Fitting a minibinder to a DUF2914 domain

The surface covered by the binder is mostly beta strand, with a few neighbouring loop residues, and it mixes hydrophobic side chains with positively charged ones. It belongs to a DUF2914 domain-containing protein from Reinekea. All structures and binding outcomes here are predictions, with no affinity measurements behind them.

Target sequence: MKKSLAVLALALTSAFVMAEPEVSRHQFTSAVIDREPVDALTDAMNVNPIFYFTDLRGYEGTTVTHRWLFNGDAMAEVMFNVAGPRWRVYSTKRFQPEWDGEWVVEVVDEAGQVVSSDAILIQID

Starting binder: EREARRRARRELEEILELLRRRFGVQRVTIEETPVGFRATARDADGRLRVVNVQLDGDYQVYQDDADGAYPLALA

In silico complex, binder last:
């Protein structure tokens, strides 16, 4: 009678625990002071320039891009090299008078995936 | 667009010359994009500088810091 070795080979595999990347804050703002946004805007009248702020977590060693879109057309792309586990960056855009309408910023990771986006209605008179 | 691209390229060259004089940047890499130009370089202390110049005349210069990348004032 042979006892099965029923080795509970619990494969105690060393699981890699990788921090899940996150854009923990993302917002349009009228100003950035002391590296922090002062407000969070979804529309603005005669505010020029506008800032887009992101607080990036888990992107260290990669690039992250703010892509500014007007009517689906890329108008600016600002690429940041992320050098820390929490990385605060912001980009800005000055608007021409004829650029009234909806603007979108896409946050694009190094693989080209849009990981966050926000829209703002811009009115200039 | 061809005129706007020439103006943007001139602006980039002026910014890069200033960075070379003031900070000793080296190993400049320039990329032309559909919306303008992006240049990356390291200064004499190894800090990354990124220049973004857009066809509409807007530009930003960024410098890495301890916890983010922030605009550098050019004076």
């Amino acid at each position: 009678m042979k006892k099965s070795l029923a080795v509970l080979a619990l494969a105690l595999t060393s699981a890699f625990v990788m921090a899940e990347p996150e854009v923990s804050r993302h917002q349009f703002t009228s100003a950035v002071i002391d590296r922090e946004p002062v407000d969070a805007l979804t529309d603005a009248m005669n505010v020029n320039p506008i800032f887009y702020f992101t607080d990036l977590r888990g992107y260290e060693g990669t690039t992250v891009t703010h892509r500014w879109l007007f009517n689906g057309d890329a108008m600016a792309e600002v690429m940041f090299n992320v050098a820390g586990p929490r990385w605060r960056v912001y980009s800005t855009k000055r608007f021409q008078p004829e650029w009234d309408g909806e603007w979108v910023v896409e946050v694009v990771d190094e693989a080209g995936q849009v990981v966050s986006s926000d829209a703002i209605l811009i009115q200039i008179d | 667009e061809r005129e706007a691209r020439r103006r943007a390229r001139r602006e980039l060259e002026e910014i890069l010359e200033l960075l070379r004089r003031r900070f000793g940047v080296q190993r400049v890499t320039i990329e032309e994009t559909p919306v303008g130009f992006r240049a990356t370089a390291r200064d004499a202390d190894g800090r990354l500088r990124v220049v973004n110049v857009q066809l509409d005349g807007d530009y930003q210069v960024y410098q890495d810091d301890a916890d983010g990348a922030y605009p550098l004032a050019l004076a």

Every substitution is in the binder. Each mutant is built from and compared with the reference, the best design so far, which at first is the starting binder.

What happens with Asp65Tyr, Asp67Trp and Pro71Val?

Result: Computed binding goes down sharply. In the reference, both aspartates form salt bridges with target Arg35, Asp67 also pairs with target Arg88, and Pro71 rests on target Tyr90. The mutant has no reliable bound structure, perhaps because aromatic rings cannot supply the charge these arginines attract.

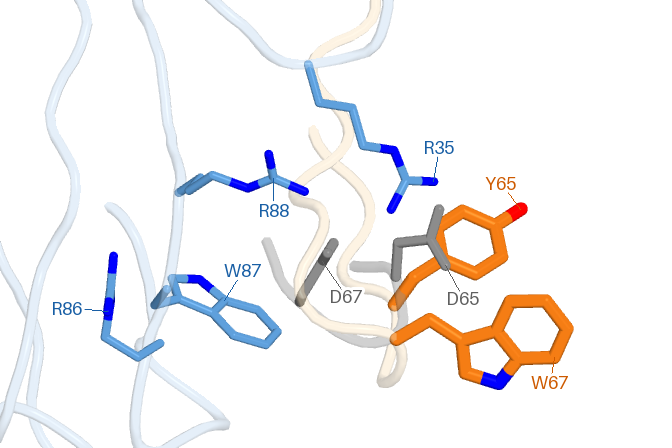
Asp65Tyr and Asp67Trp, overlaid on the reference pose near target Arg35, Trp87 and Arg88, with old side chains gray, new ones orange and target residues blue. The close-ups each come from a single predicted structure, whose polar contacts are dashed; a bond that most other predictions lack is treated as absent in the text.

How do Gln54Leu and Gln60Met fare in strands 3 and 4?

Result: The pair is predicted to diminish binding greatly. Gln54 lies against target Ala76 and hydrogen-bonds to target Lys93, while Gln60 touches target Thr92. Hydrophobic replacements give up the polar amides, a possible reason why no convincing complex emerges.

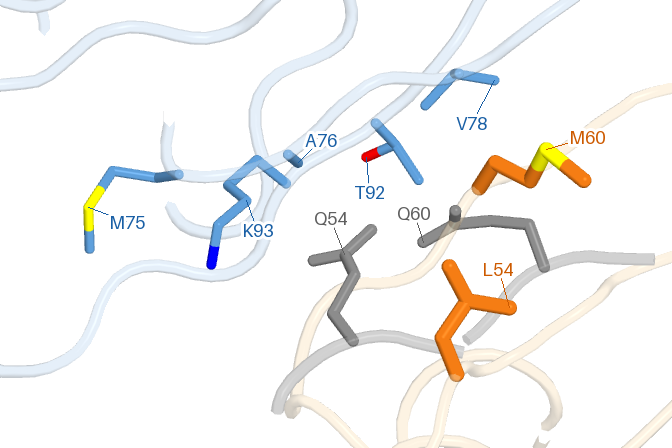
Gln54Leu and Gln60Met beside target Ala76, Thr92 and Lys93.

What about Gln54Ile with Gly68Ala?

Result: This is predicted to be very damaging, and the binder's placement becomes uncertain. Isoleucine cannot make the side-chain hydrogen bond of Gln54. Gly68, in strand 5, only grazes target Trp87 and Arg88, but its backbone flexibility may matter.

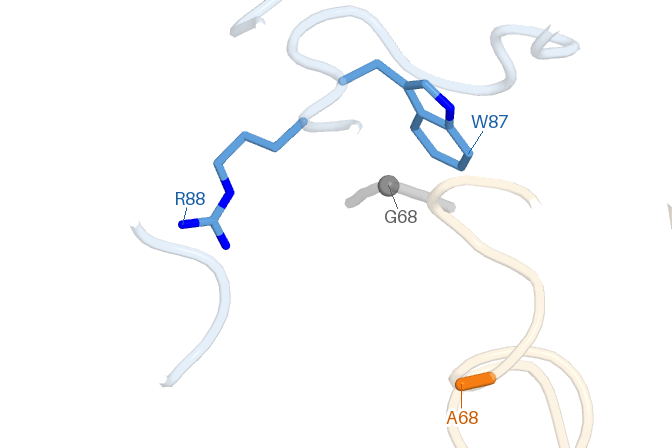
Gly68Ala, superimposed on the reference pose near target Trp87 and Arg88.

What does Gln54Leu do alongside Tyr62Arg?

Result: Computed binding falls steeply. Tyr62, in strand 4, sits against target Val78 and Phe80 and hydrogen-bonds to the backbone of target Tyr90. Arginine would bring charge to this hydrophobic patch, though Gln54Leu could equally explain why the model finds no trustworthy pose.

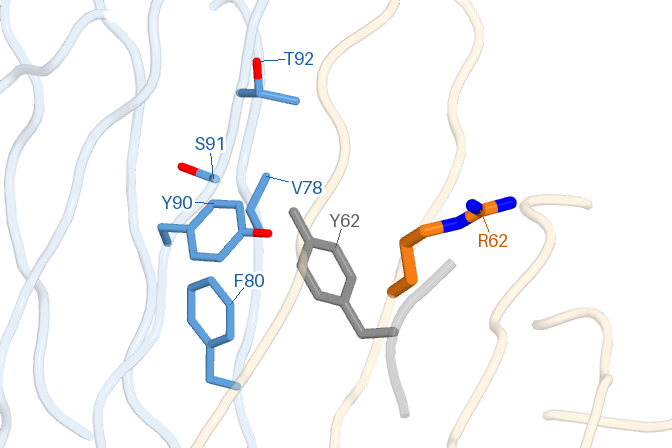
Tyr62Arg among target Val78, Phe80 and Tyr90.

What follows from Val35Ala, Tyr62Phe and Gly68Ser?

Result: A large drop in binding is predicted, with no dependable complex. The binder's loop residue Val35 covers the target stretch from Ala74 to Glu77, and alanine would cover less. Phenylalanine lacks the hydrogen-bonding hydroxyl of Tyr62, and serine restricts the backbone at position 68. Any of these could contribute.

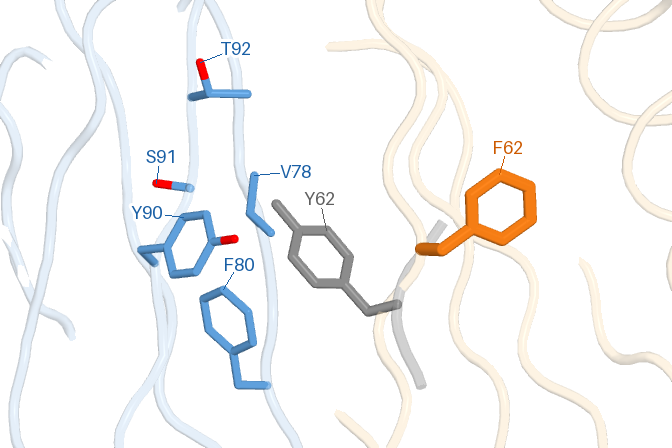
Tyr62Phe, placed on the reference pose near target Val78, Phe80 and Tyr90.

How does the binder respond to Asp58Asn, Asp64Glu and Ala69Glu?

Result: The combination is predicted to be strongly damaging. Asp58, in strand 4, forms salt bridges with target Lys93 and Arg94, which neutral asparagine cannot do. The glutamates put longer acidic side chains where Asp64 meets target Trp87 and where Ala69 bonds backbone to backbone with target Arg88. The resulting pose is too uncertain to show which matters.

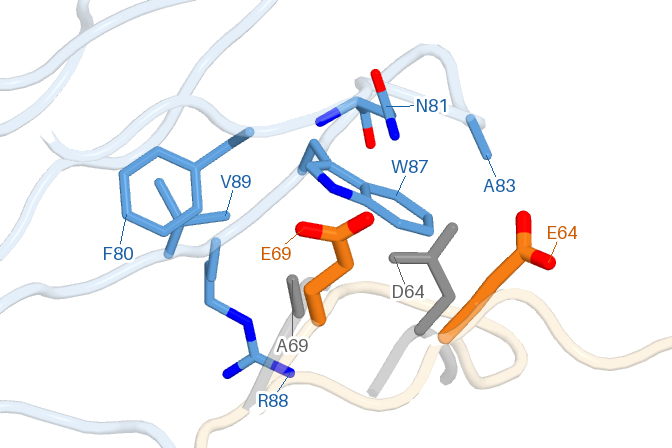
Asp64Glu and Ala69Glu near target Asn81, Trp87 and Arg88.

What is the effect of Gly68Arg and Tyr70Leu in strand 5?

Result: They are predicted to diminish binding severely. Tyr70 lies against target Arg35 and Tyr90, and leucine lacks its flat ring. Arginine at position 68 would add positive charge near target Arg88. Either might account for the absence of a credible bound model.

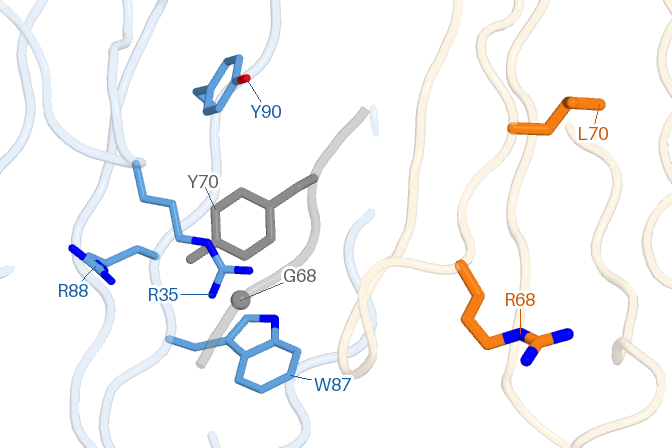
Gly68Arg and Tyr70Leu, overlaid on the reference pose near target Arg35, Trp87, Arg88 and Tyr90.

How do Arg38Trp, Asp56Trp and Pro71Met perform?

Result: Computed binding goes far down, and no clear docking arrangement remains. Arg38, in strand 2, contacts target Met79, and Pro71 contacts target Tyr90. Asp56, in a loop, pairs with target Lys93 and touches target Trp99. Losing its charge is one plausible cost, but the substitutions cannot be judged separately.

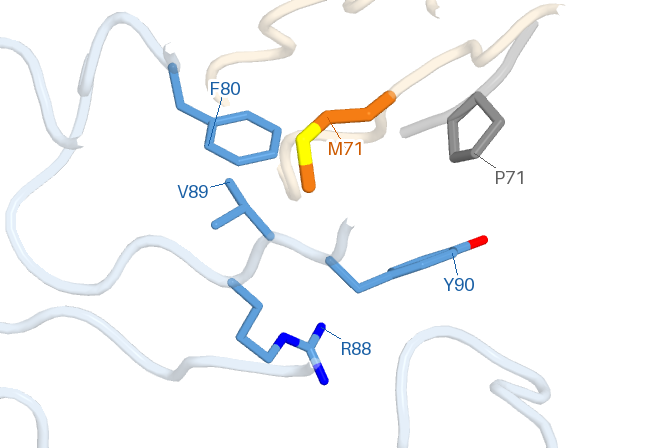
Pro71Met, superimposed on the reference pose near target Phe80 and Tyr90.

What comes of Asn52Arg, Asp64Ile and Ala69Arg?

Result: This set is predicted to be highly damaging. Asn52, in strand 3, touches target Val78, Asp64 touches target Trp87, and Ala69 pairs with the backbone of target Arg88. Long cationic side chains may suit this partly hydrophobic, arginine-bearing surface poorly, although the mutant gives no reliable structure to check.

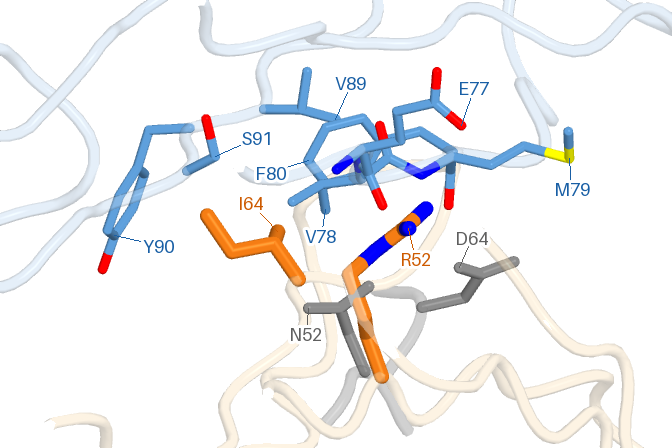
Asn52Arg and Asp64Ile, placed on the reference pose near target Val78, Met79 and Phe80.

And Val35Tyr together with Gln54Val?

Result: Predicted binding drops heavily, without a settled pose. Both reference residues contact target Ala76. Tyrosine may be too large for the space valine fills, and position 54 again loses its hydrogen-bonding amide.

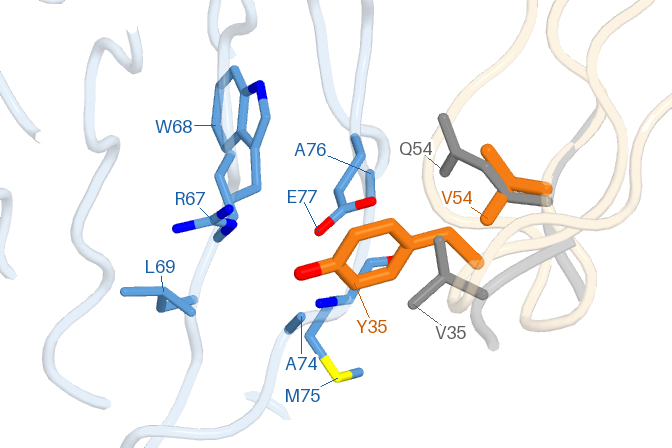
Val35Tyr and Gln54Val, overlaid on the reference pose beside target Ala74, Met75, Ala76 and Glu77.

Where do Leu48Arg, Asp58Glu and Ala69Ile lead?

Result: They are predicted to diminish binding markedly, leaving the complex ill-defined. Leu48, in strand 3, rests on target Asn81. Glutamate keeps the charge of Asp58 but may overshoot target Lys93 and Arg94, while isoleucine adds branched bulk beside target Arg88. These explanations remain guesses.

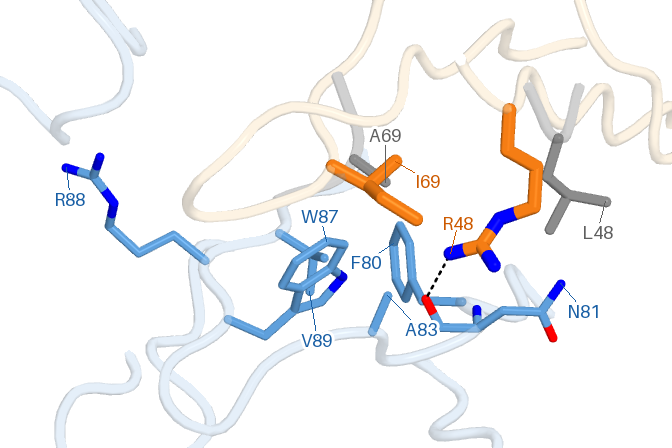
Leu48Arg and Ala69Ile near target Asn81, Trp87 and Arg88.

What happens with Arg38Phe, Asp64Asn and Asp65Glu?

Result: This mutant is predicted to boost binding greatly and becomes the reference. Phe38 keeps the contact with target Met79, offering a hydrophobic ring in place of a charged group. Asn64 still touches target Trp87 and adds a hydrogen bond to the backbone of target Asn81, plausibly because an amide can donate where a carboxylate cannot. Glu65 preserves the salt bridge to target Arg35.

Nearby, binder Asn52 gains a hydrogen bond to the backbone of target Met79, Gln54 trades target Lys93 for the backbone of target Glu77, and Gln60 reaches target Val78. Better bonding along this target strand may underlie the gain, which belongs to the substitutions jointly.

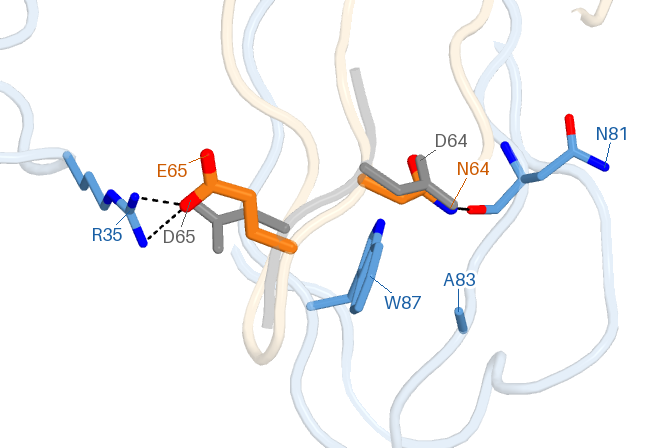
Asp64Asn and Asp65Glu with target Arg35, Asn81 and Trp87.

How do Gln54Arg, Glu65Ser and Tyr70Phe compare?

Result: Computed binding goes down substantially. Arg54 bonds to the backbone of target Thr92 instead of Glu77 and puts its positive charge close to target Lys93. Ser65 has only a hydrogen bond to target Arg35 where there was a salt bridge, and Phe70 keeps its packing but loses the tyrosine's hydrogen bond to target Arg88. Binder Asp58 also loses its salt bridge to target Lys93. A poorer charge match probably contributes.

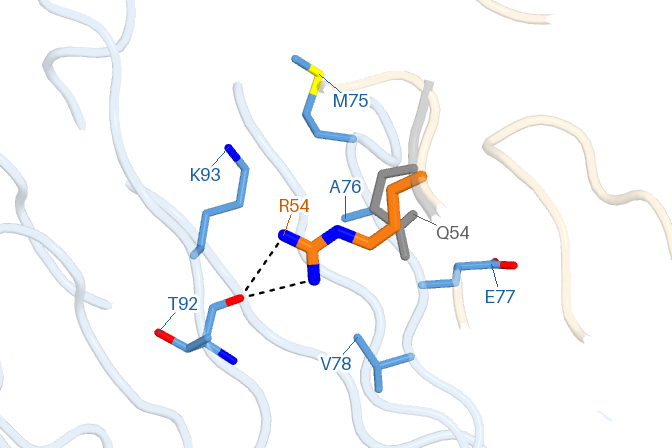
Gln54Arg near target Ala76, Glu77, Thr92 and Lys93.

What do Phe38Trp and Ala69Pro bring?

Result: The pair is predicted to be advantageous and is carried forward as the reference. Trp38 lays a larger ring on target Met79. Proline has no backbone NH, and position 69 gives up its pairing with target Arg88, instead nestling against target Trp87 and Val89 and accepting a backbone hydrogen bond from target Arg35.

Binder Asp67 likewise releases target Arg88 and gains a backbone bond to target Arg35, while Glu65 loses its salt bridge. The new packing may outweigh these losses, though neither substitution is tested alone. Trp38 also appeared in a much poorer mutant, so its partners evidently matter.

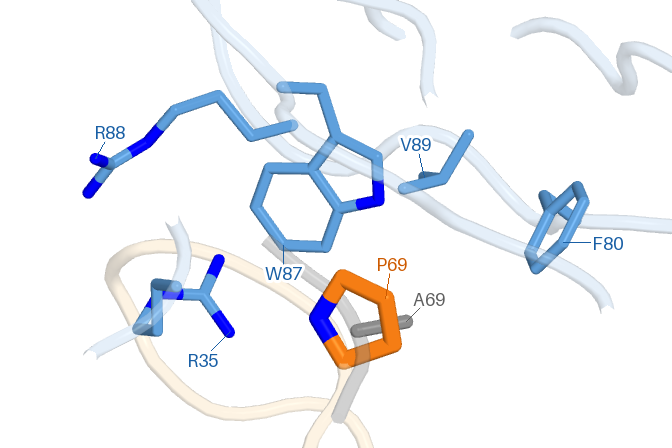
Ala69Pro beside target Arg35, Trp87, Arg88 and Val89.

What is the outcome of Asn52Met, Gln54Asp and Gly68Ile?

Result: The mutant is predicted to diminish binding drastically and cannot be placed with confidence. Asn52 and Gln54 hydrogen-bond to the backbone of target Met79 and Glu77, respectively. Methionine and aspartate lack their donor amides, and isoleucine adds bulk where Gly68 skims target Arg35 and Trp87. Losing the backbone bonds is one likely factor.

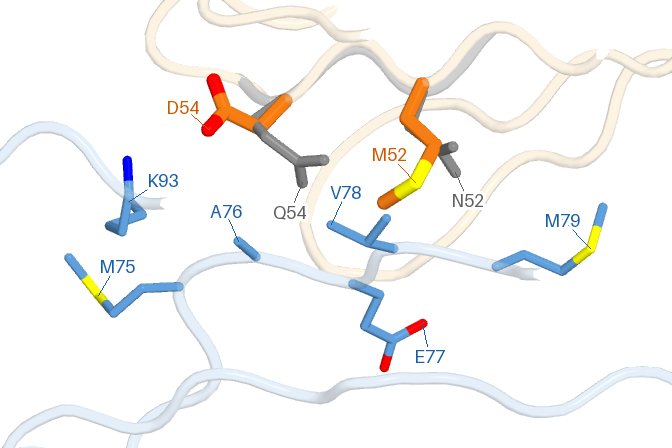
Asn52Met and Gln54Asp, superimposed on the reference pose near target Glu77, Val78 and Met79.

How do Tyr62Phe and Asn64Tyr fare in strand 4?

Result: Computed binding goes down a long way. Tyr62 now hydrogen-bonds to the backbone of target Met79 and Asn81, whereas Phe62 only packs against target Val78 and Phe80. Tyr64 retains the bond to the backbone of target Asn81 but loses the one to its side chain. Binder Gln54 also parts from the backbone of target Glu77, so extra packing seems a poor exchange for these polar links.

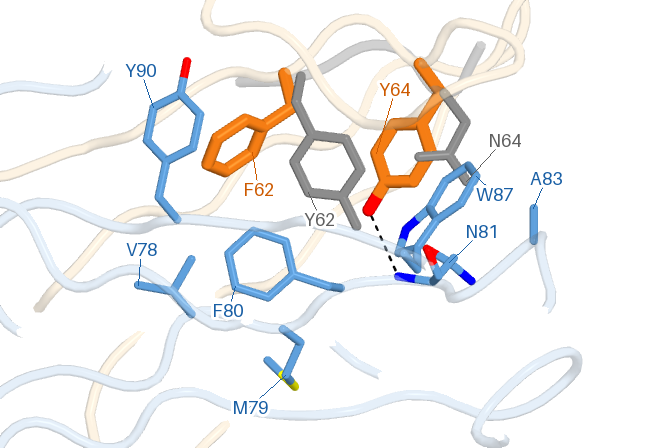
Tyr62Phe and Asn64Tyr among target Val78, Met79, Phe80, Asn81 and Trp87.

The best design overall carries Arg38Trp, Asp64Asn, Asp65Glu and Ala69Pro. It is predicted to bind far better than the starting binder, with a confidently modelled interface.

Final binder: EREARRRARRELEEILELLRRRFGVQRVTIEETPVGFWATARDADGRLRVVNVQLDGDYQVYQNEADGPYPLALA

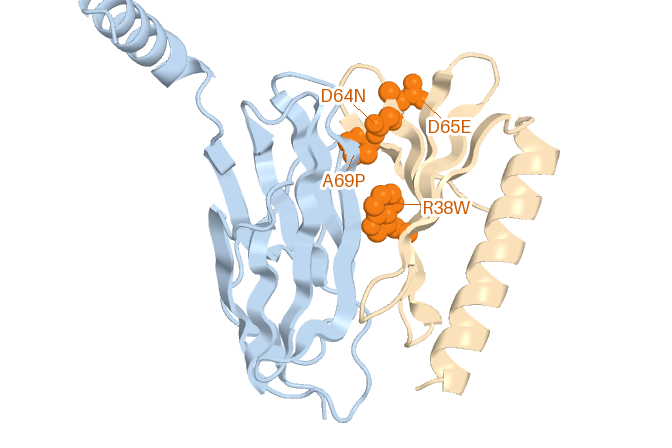
The whole final complex, with the target pale blue, the binder pale orange and side chains that differ from the start as orange spheres.

The predictions favor a binder that hydrogen-bonds to the target backbone from Glu77 to Asn81, using amides at binder positions 52, 54 and 64 and tyrosine at 62. Around these they favor compact Val35 over target Ala74 to Glu77, an aromatic ring at 38 on target Met79, and Pro69 against target Trp87 and Val89. Binder Asp56 and Asp58 meet the target's Lys93 and Arg94 patch, and Asp67 and Tyr70 engage target Arg35.

They disfavor removing those acidic groups, adding positive charge near the target's basic residues, and swapping the hydrogen-bonding side chains for hydrophobic ones. Every mutant that replaces binder Gln54, Tyr62 or Gly68 is predicted to bind much worse. Since the substitutions always come in groups, these preferences are inferences rather than isolated effects.